# Substitutions in a minibinder against an ImmA/IrrE family metallo-endopeptidase

The target is an ImmA/IrrE family metallo-endopeptidase from Fructilactobacillus.

Target sequence: MTNIEKLIARHPELTFTFENMPKGLCGLNVGNEIIINKNLDDQEQLQWLYEEIEHHRLSVGDISEYQNGTNSHQEYVARKSAMQKCVPKSSLNKVLKLKPDNDFEVADELGVSLDYLHEVAQIYGFRFK

Starting binder sequence: MSEKEKIEEAIVLKKAIKKALKEYKKGKIDTRKFINFIIRIADVLRPDEELQRLIFKSLKIEAKYLGIKLEDLEELLKKYGVIN

Computed backbone of the complex, before any changes:
Amino acid sequence: MTNIEKLIARHPELTFTFENMPKGLCGLNVGNEIIINKNLDDQEQLQWLYEEIEHHRLSVGDISEYQNGTNSHQEYVARKSAMQKCVPKSSLNKVLKLKPDNDFEVADELGVSLDYLHEVAQIYGFRFK
Amino acid sequence: MSEKEKIEEAIVLKKAIKKALKEYKKGKIDTRKFINFIIRIADVLRPDEELQRLIFKSLKIEAKYLGIKLEDLEELLKKYGVIN
């Protein structure tokens, strides 16, 4: 099973569709349906799946920080939560303990893009050289 | 991009907007959530004037079908900067 298939299986209450969407629109969440742009590669689809699932969870939950925030704040909260679930701090720390030669090797081991890794690191309070 | 791909994109967006408007009318999503959804779509559509026009026309048609006054919808969209 792919990581995408495993993630979808954990959320039987949601419907997931992969559709052709305009460039720049990576995901949508409407009701219990999550729509992902089918033209994204597997890494980006996985990353956006985590983000759209968090948008749904935070929108239906009783989380006043998220629901009372601005549009930009809501995007930040959802993206931060999604990144922490996609790349748990413990998983990142395990890879770093192997003393990889560079940040590309870290991203490759975690199965995420280099840019995504840098965002995750920033959330956890450090930067790669 | 092919005409077929453009038609497919329009169909996907129309279905999503129809569902979002129904949920807004039913009270399942609040005004802020509905507007955030529309803003995300509007931002992507700005370079494609024809697609933007078709999508917002579809929104207005669906609003009439649901019994939402177009004046109320337009006022809401203007308040949040989605339209002029």
């Amino acid at each position: 099973m792919t990581n995408i298939e495993k993630l979808i299986a954990r959320h039987p209450e949601l419907t997931f569709t992969f559709e052709n969407m305009p460039k720049g629109l990576c995901g949508l969440n409407v009701g219990n349906e999550i729509i992902i742009n089918k033209n994204l590669d597997d890494q980006e689809q996985l990353q956006w799946l985590y983000e759209e699932i968090e948008h749904h969870r935070l929108s239906v939950g009783d989380i006043s920080e998220y629901q009372n925030g601005t549009n930009s704040h809501q995007e930040y909260v959802a993206r931060k939560s999604a990144m922490q679930k996609c790349v748990p701090k413990s998983s990142l720390n395990k890879v770093l303990k192997l003393k990889p030669d560079n940040d590309f090797e870290v991203a490759d081991e975690l199965g995420v893009s280099l840019d995504y890794l840098h965002e995750v690191a920033q959330i956890y309070g450090f930067r790669f050289k | 991009m092919s005409e077929k791909e453009k038609i497919e994109e329009a169909i996907v967006l129309k279905k999503a907007i129809k569902k979002a408007l129904k949920e807004y009318k039913k009270g399942k999503i609040d005004t802020r959530k509905f507007i955030n959804f529309i803003i995300r779509i509007a931002d992507v559509l700005r370079p494609d004037e024809e697609l933007q026009r078709l999508i917002f026309k579809s929104l207005k048609i669906e609003a009439k079908y649901l019994g939402i006054k177009l004046e109320d919808l337009e006022e809401l969209l203007k308040k949040y900067g989605v339209i002029n």

All structures and binding outcomes are predictions drawn from computer-modelled interfaces, not measurements.

## Round 1: F37E

What F37E does to predicted binding is weaken it greatly. Phe37, on binder helix 2, rests against target Leu28 and Val30, whereas the glutamate variant cannot be placed reliably on the target. A carboxylate probably pays heavily for shedding water beside these nonpolar side chains. The starting design remains the parent sequence.

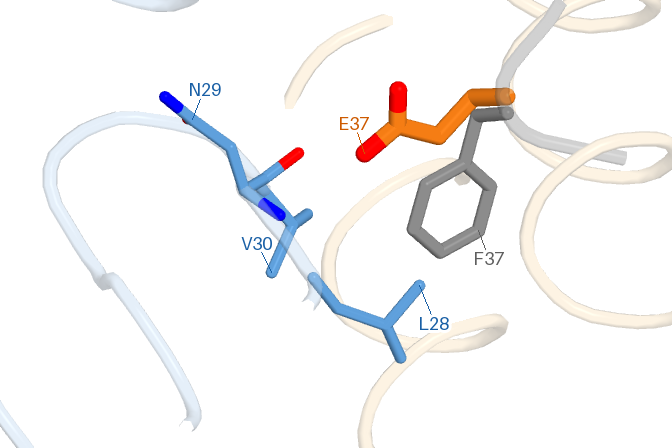
F37E laid onto the earlier design's pose, with the old side chain gray, the new one orange and target Leu28, Asn29 and Val30 blue. Dashes in these pictures mark polar contacts in a single prediction; the text counts only contacts that most of the models share.

## Round 2: E5H, L13Q, K33E

Relative to the parent sequence, E5H, L13Q and K33E together seem to strongly disfavor modelled complex formation. On binder helix 1, Glu5 grazes target Asn20 and Leu13 covers target Pro22; on helix 2, Lys33 lies against target Ser59. The variant has no dependable binding mode and is dropped. Lost nonpolar cover or the charge reversal could be responsible.

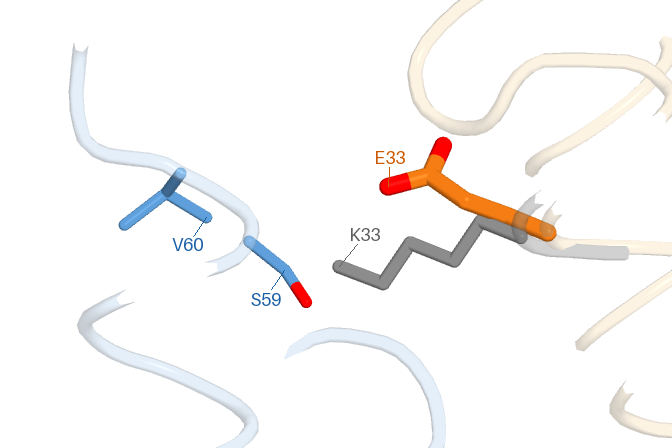
K33E superposed on the earlier design's pose, with target Ser59 and Val60.

## Round 3: V44A

V44A likely favors complex formation, by a large predicted margin. Val44, on binder helix 2, contacts target Pro22 and Leu25, and alanine keeps only Leu25. However, binder Ile41 now meets target Leu28 and binder Leu45 meets target Pro22, although binder Asn36 loses its hydrogen bond to target Gln74. The smaller side chain appears to let the helix settle so that its neighbors engage. V44A enters the parent sequence.

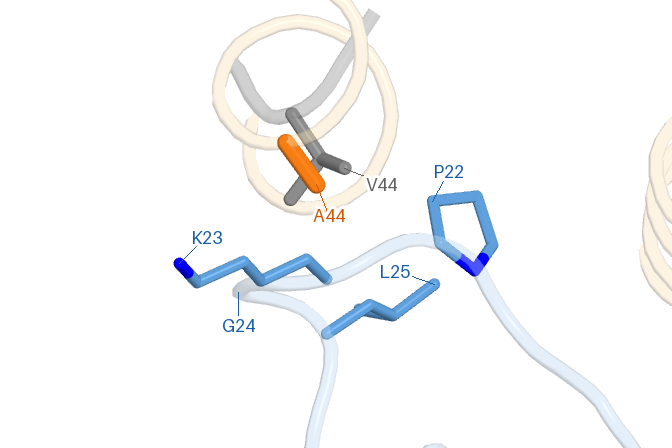
V44A beside target Pro22, Lys23, Gly24 and Leu25.

## Round 4: K15R, F37T, L54F

What K15R, F37T and L54F do to computed binding is strengthen it. On binder helix 1, Lys15 has no lasting partner, but arginine forms salt bridges with target Glu19 and Glu33. Binder Thr37 only brushes target Leu28, Asn29 and Val30, giving up the phenylalanine's packing against Leu28, and position 54 on helix 3 stays out of the interface. Binder Lys33 gains hydrogen bonds to target Asn29, including its backbone, and binder Asn36 gains one to target Glu75.

Arginine's broad guanidinium group suits a pair of carboxylates and may explain the gain, but its effect is not isolated. All three substitutions are carried forward.

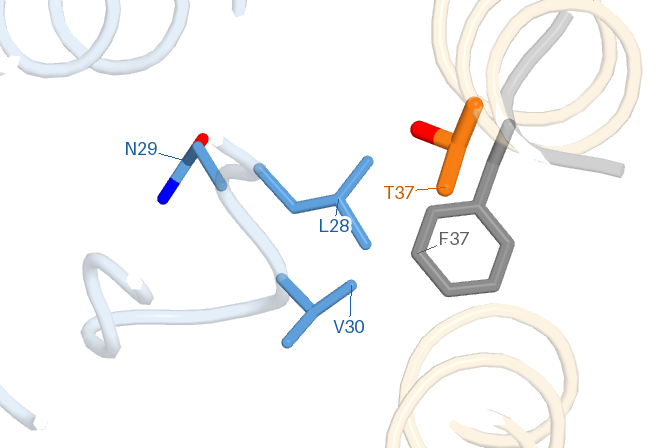
F37T beside target Leu28, Asn29 and Val30.

## Round 5: R15E, A16G, N36G

Relative to the parent sequence, R15E, A16G and N36G are predicted to disfavor complex formation severely. Binder Arg15 pairs with target Glu19 and Glu33, binder Ala16 skims target Leu28, Val30 and Ile35, and binder Asn36 hydrogen-bonds to target Glu75. No credible complex emerges once they are replaced. Glutamate plausibly repels the acidic pair, and the glycines may loosen both helices. The set is discarded.

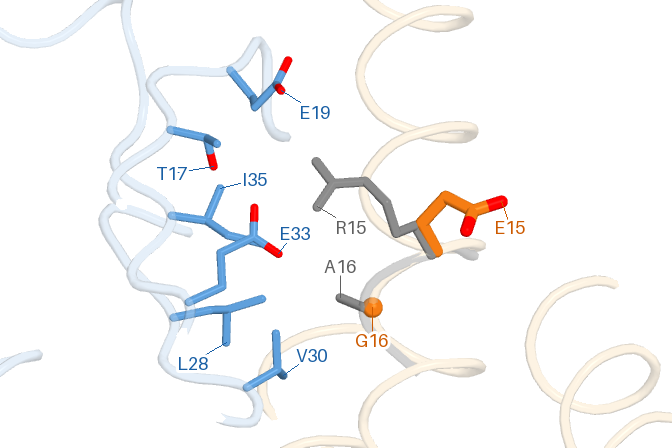
R15E and A16G laid onto the earlier design's pose, with target Thr17, Glu19, Leu28, Val30, Glu33 and Ile35.

## Round 6: T31D

T31D likely leaves modelled complex formation unaffected. Neither residue at this site on binder helix 2 holds a contact with the target. Binder Lys33 loses its hydrogen bond to the backbone of target Asn29, apparently at little cost. The parent sequence is unchanged.

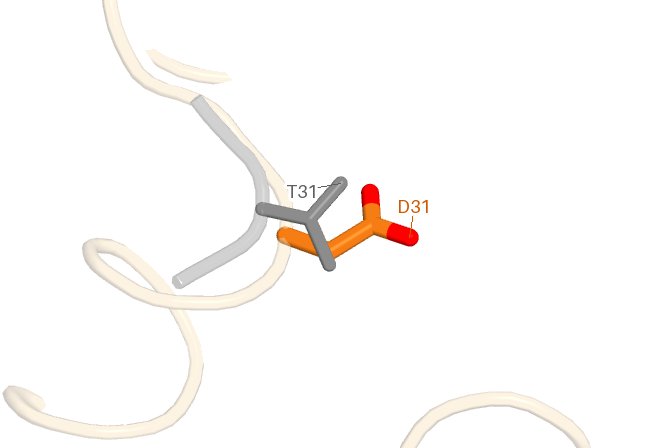
T31D, with no target residue close enough to draw.

## Round 7: I29M, D30N, T37I

The predicted effect of I29M, D30N and T37I is to strengthen binding. Where binder Thr37 makes only glancing contact, isoleucine packs against target Leu28 and Val30. Two previously unengaged binder loop positions now touch lightly, Met29 at target Val30 and Gly31, and Asn30 at target Ser59 and Gln67. Binder Lys33 adds packing with target Asn29, while binder Glu23 loses it with target Gly31.

Trading a hydroxyl for an ethyl group on a nonpolar patch is a plausible cause, though the loop may contribute. All three join the parent sequence.

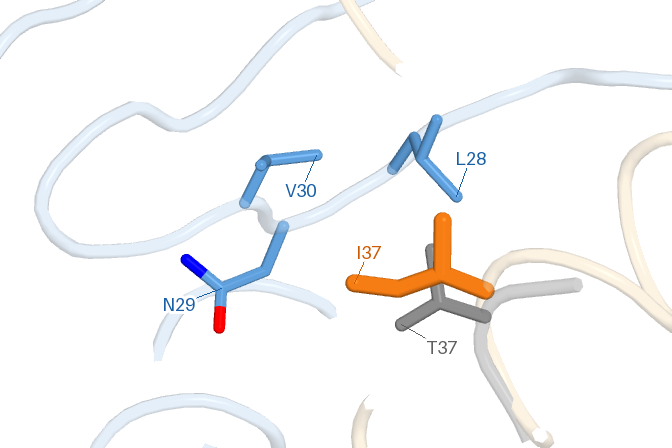
T37I beside target Leu28, Asn29 and Val30.

## Round 8: L13F, K19M, A44K

Relative to the parent sequence, L13F, K19M and A44K seem to sharply disfavor computed complex formation. Binder Leu13 sits on target Pro22, binder Lys19 lies along target Val30 and pairs with Glu33, and binder Ala44 fits against target Gly24 and Leu25. The variant cannot be positioned with confidence and is not kept. Crowding at position 44 would be consistent with round 3, but the lost salt bridge and bulkier residue 13 are also candidates.

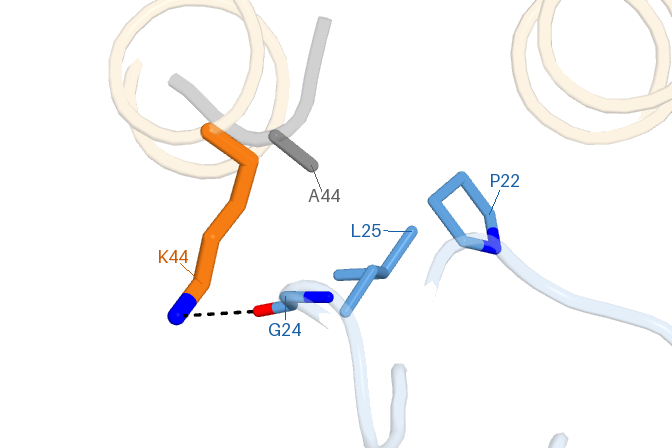
A44K with target Pro22, Gly24 and Leu25.

## Round 9: Q52E, K60F, E75K

Q52E, K60F and E75K likely leave predicted complex formation about the same. These binder positions, on helices 3 and 4, have no persistent target contact before or after, which probably explains their tolerance of altered charge. Binder Leu45 loses its contact with target Pro22 without evident penalty. None is adopted.

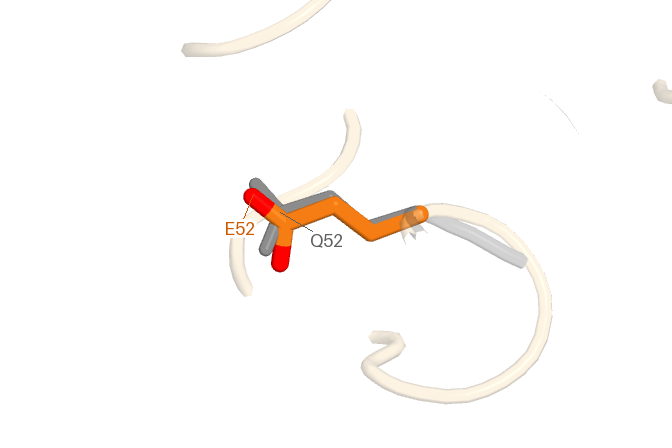
Q52E, with no target residue within drawing range.

## Round 10: K14I

What K14I does to modelled binding is leave it essentially as is. Although it lies between two interface residues of binder helix 1, position 14 engages the target with neither lysine nor isoleucine, so the added nonpolar surface presumably finds no partner. The parent sequence stands.

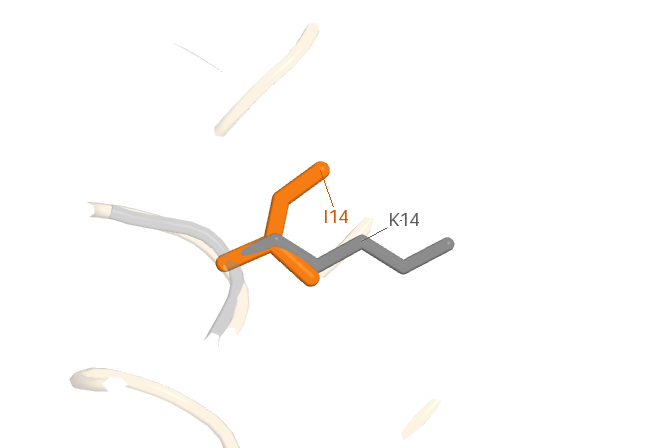
K14I, with no target residue near enough to show.

## Round 11: E9I, T31D, A44G

Relative to the parent sequence, E9I, T31D and A44G seem to leave computed complex formation unaffected. On binder helix 1, Ile9 covers target Asn20, Met21 and Pro22 as glutamate does, and binder position 31 remains unengaged. Binder Gly44 only grazes target Pro22, Gly24 and Leu25, where alanine packs against the last two. Binder Val12 loses contact with target Met21, and binder Arg32 its hydrogen bond to the target Gly69 backbone. Glycine at 44 thus appears tolerable in this combination, which is not retained.

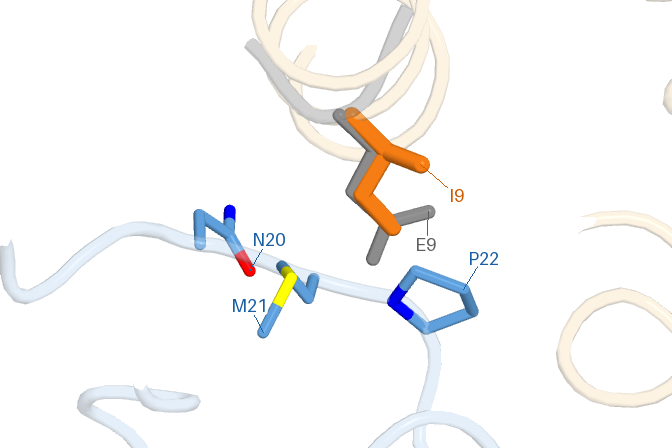
E9I beside target Asn20, Met21 and Pro22.

## Round 12: E9D, V12E, R32M

E9D, V12E and R32M likely disfavor complex formation, with a large predicted loss. In the parent sequence, Glu9 spans target Asn20 to Pro22, binder Val12 rests on target Glu19 and Met21, and binder Arg32 bonds to the target Gly69 backbone. The variant yields no trustworthy arrangement and is dropped. Since that hydrogen bond disappears harmlessly in round 11, suspicion falls more on V12E, which puts an acid against target Glu19, although it is not tested alone.

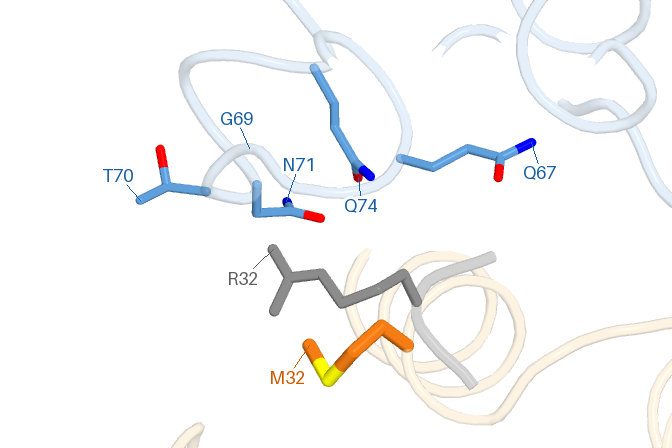
R32M superposed on the earlier design's pose, with target Gln67, Gly69, Thr70, Asn71 and Gln74.

## Round 13: E9M

The expected effect of E9M on binding is to leave it as is. Methionine at binder position 9 preserves the glutamate's packing with target Asn20, Met21 and Pro22. Together with the isoleucine of round 11, this suggests a contact that needs no charge and gains little from greater hydrophobicity. The parent sequence keeps Glu9.

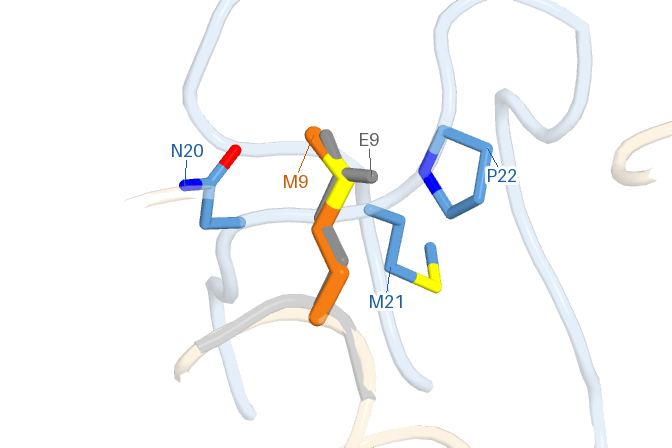
E9M beside target Asn20, Met21 and Pro22.

## Round 14: A44L

Relative to the parent sequence, A44L seems to greatly disfavor predicted complex formation. Leucine, like alanine, contacts target Gly24 and Leu25, but binder Leu45 no longer reaches target Pro22. That contact also vanishes in round 9 without penalty, so it cannot alone explain the result. More probably, a bulky residue keeps helix 2 from seating closely, as inferred for valine. Binder Ala44 stays.

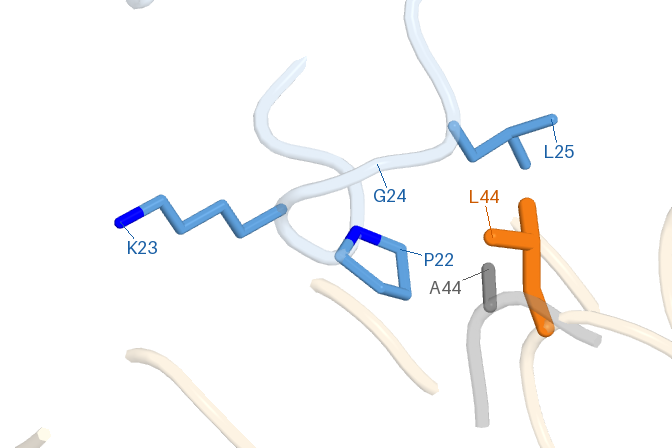
A44L beside target Pro22, Lys23, Gly24 and Leu25.

## Round 15: E75K

E75K likely makes no difference to modelled complex formation. Position 75 on binder helix 4 forms no stable target contact with either charge, in agreement with round 9. The substitution is not carried forward.

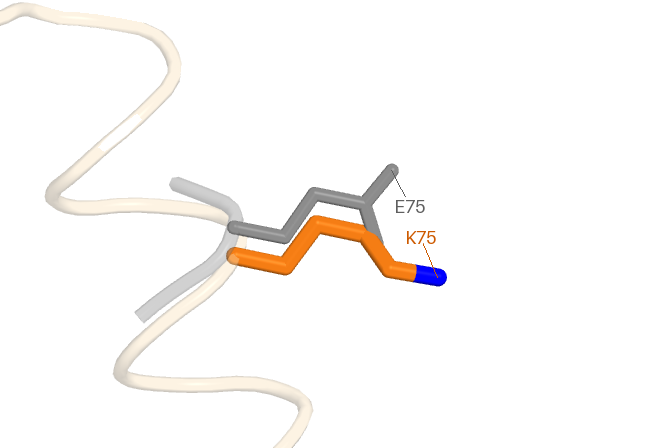
E75K, with no target residue close enough to appear.

## Round 16: I37Y

What I37Y does to computed binding is weaken it drastically. Tyrosine retains the isoleucine's contacts with target Leu28 and Val30. However, binder Lys33 loses its hydrogen bond to target Asn29 and its packing against target Asn29 and Ser59, while binder Asn36 gains contact with target Asn71. Because phenylalanine is accommodated here in earlier designs, the hydroxyl's extra length and polarity may matter as well as the ring's bulk. The parent sequence keeps Ile37.

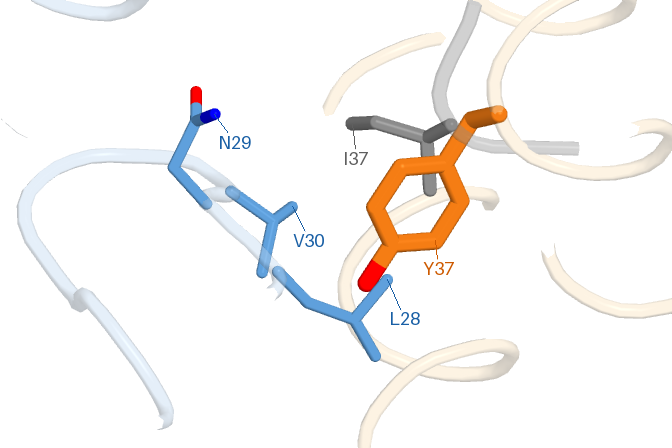
I37Y beside target Leu28, Asn29 and Val30.

## Round 17: E8K, V12E, A16G

Relative to the parent sequence, E8K, V12E and A16G are expected to strongly disfavor complex formation. Along binder helix 1, Glu8 hydrogen-bonds to target Asn20; Val12 lies on target Glu19 and Met21; and Ala16 lightly touches target Leu28, Val30 and Ile35. The variant finds no convincing placement and is discarded. V12E and A16G each recur from an earlier unfavorable set, hinting at charge repulsion and a less stable helix without separating the two.

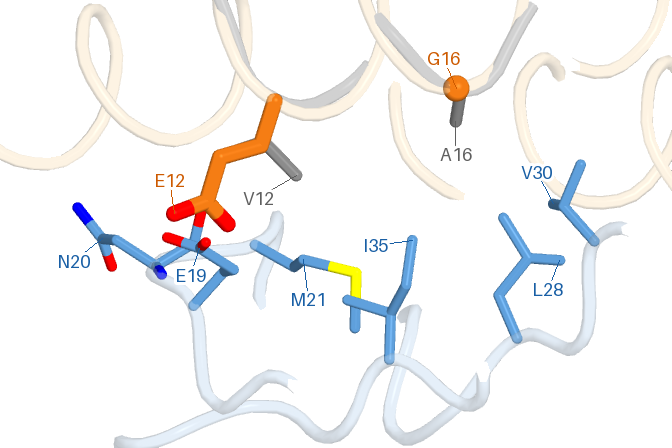
V12E and A16G laid onto the earlier design's pose, with target Glu19, Asn20, Met21, Leu28, Val30 and Ile35.

## Round 18: K19L, I39W, R40W

K19L, I39W and R40W likely disfavor complex formation in the model. Binder Leu19 keeps the contact with target Val30 but forfeits the salt bridge to Glu33. On binder helix 2, Arg40 bonds to the backbone of target Gly27, lies against Leu28 and pairs with Glu52; tryptophan instead packs against and hydrogen-bonds to target Glu75. Binder position 39 merely brushes target Asn71 either way, and binder Ala44 loses contact with target Gly24. The new interactions apparently fail to offset the lost charge pairs, and the set is not adopted.

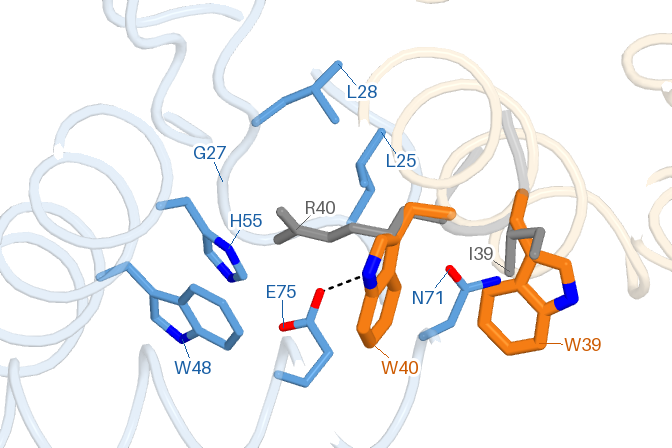
R40W and I39W with target Leu25, Gly27, Leu28, Trp48, His55, Asn71 and Glu75.

## Final design and target preferences

The best design is the parent sequence established in round 7, which is predicted to bind far better than the start. Its net substitutions are K15R, I29M, D30N, F37I, V44A and L54F.

Final binder sequence: MSEKEKIEEAIVLKRAIKKALKEYKKGKMNTRKFINIIIRIADALRPDEELQRFIFKSLKIEAKYLGIKLEDLEELLKKYGVIN

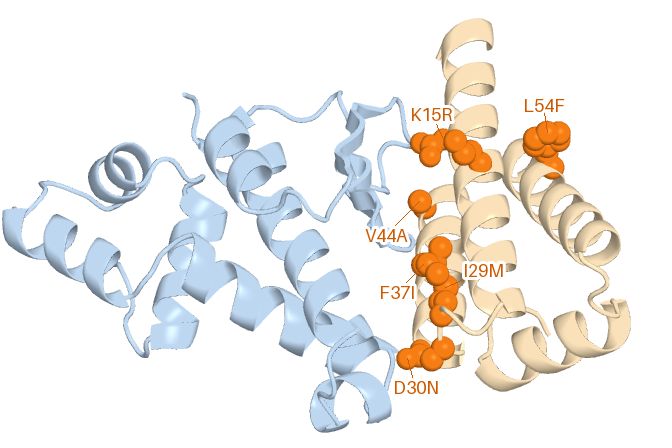
The whole final complex, with the target pale blue, the binder pale orange and side chains that differ from the start as orange spheres.

The predictions favor a close nonpolar fit by binder helices 1 and 2. The clearest preference is for a small residue at position 44, opposite target Gly24 and Leu25: alanine far outperforms valine and leucine, and glycine appears tolerated. Binder position 37, facing target Leu28 and Val30, seems best served by a medium aliphatic side chain such as isoleucine, while glutamate and tyrosine are strongly disfavored. Binder Val12, Leu13, Ile41 and Leu45 extend the packing across target Met21, Pro22 and Leu28.

Around this core, the predictions favor basic residues opposite target acids, though the evidence comes from combined substitutions. Binder Arg15 pairs with target Glu19 and Glu33, binder Lys19 with target Glu33, and binder Arg40 with target Glu52, while binder Lys33 and Asn36 add hydrogen bonds. The changes tried at binder positions 9, 14, 31, 52, 60 and 75 make little computed difference. The models argue chiefly against bulk at binder position 44 and an acid or tyrosine at 37, and more tentatively against acids at 12, 15 or 33, glycine at 16 or 36, and loss of positive charge at 19 and 40.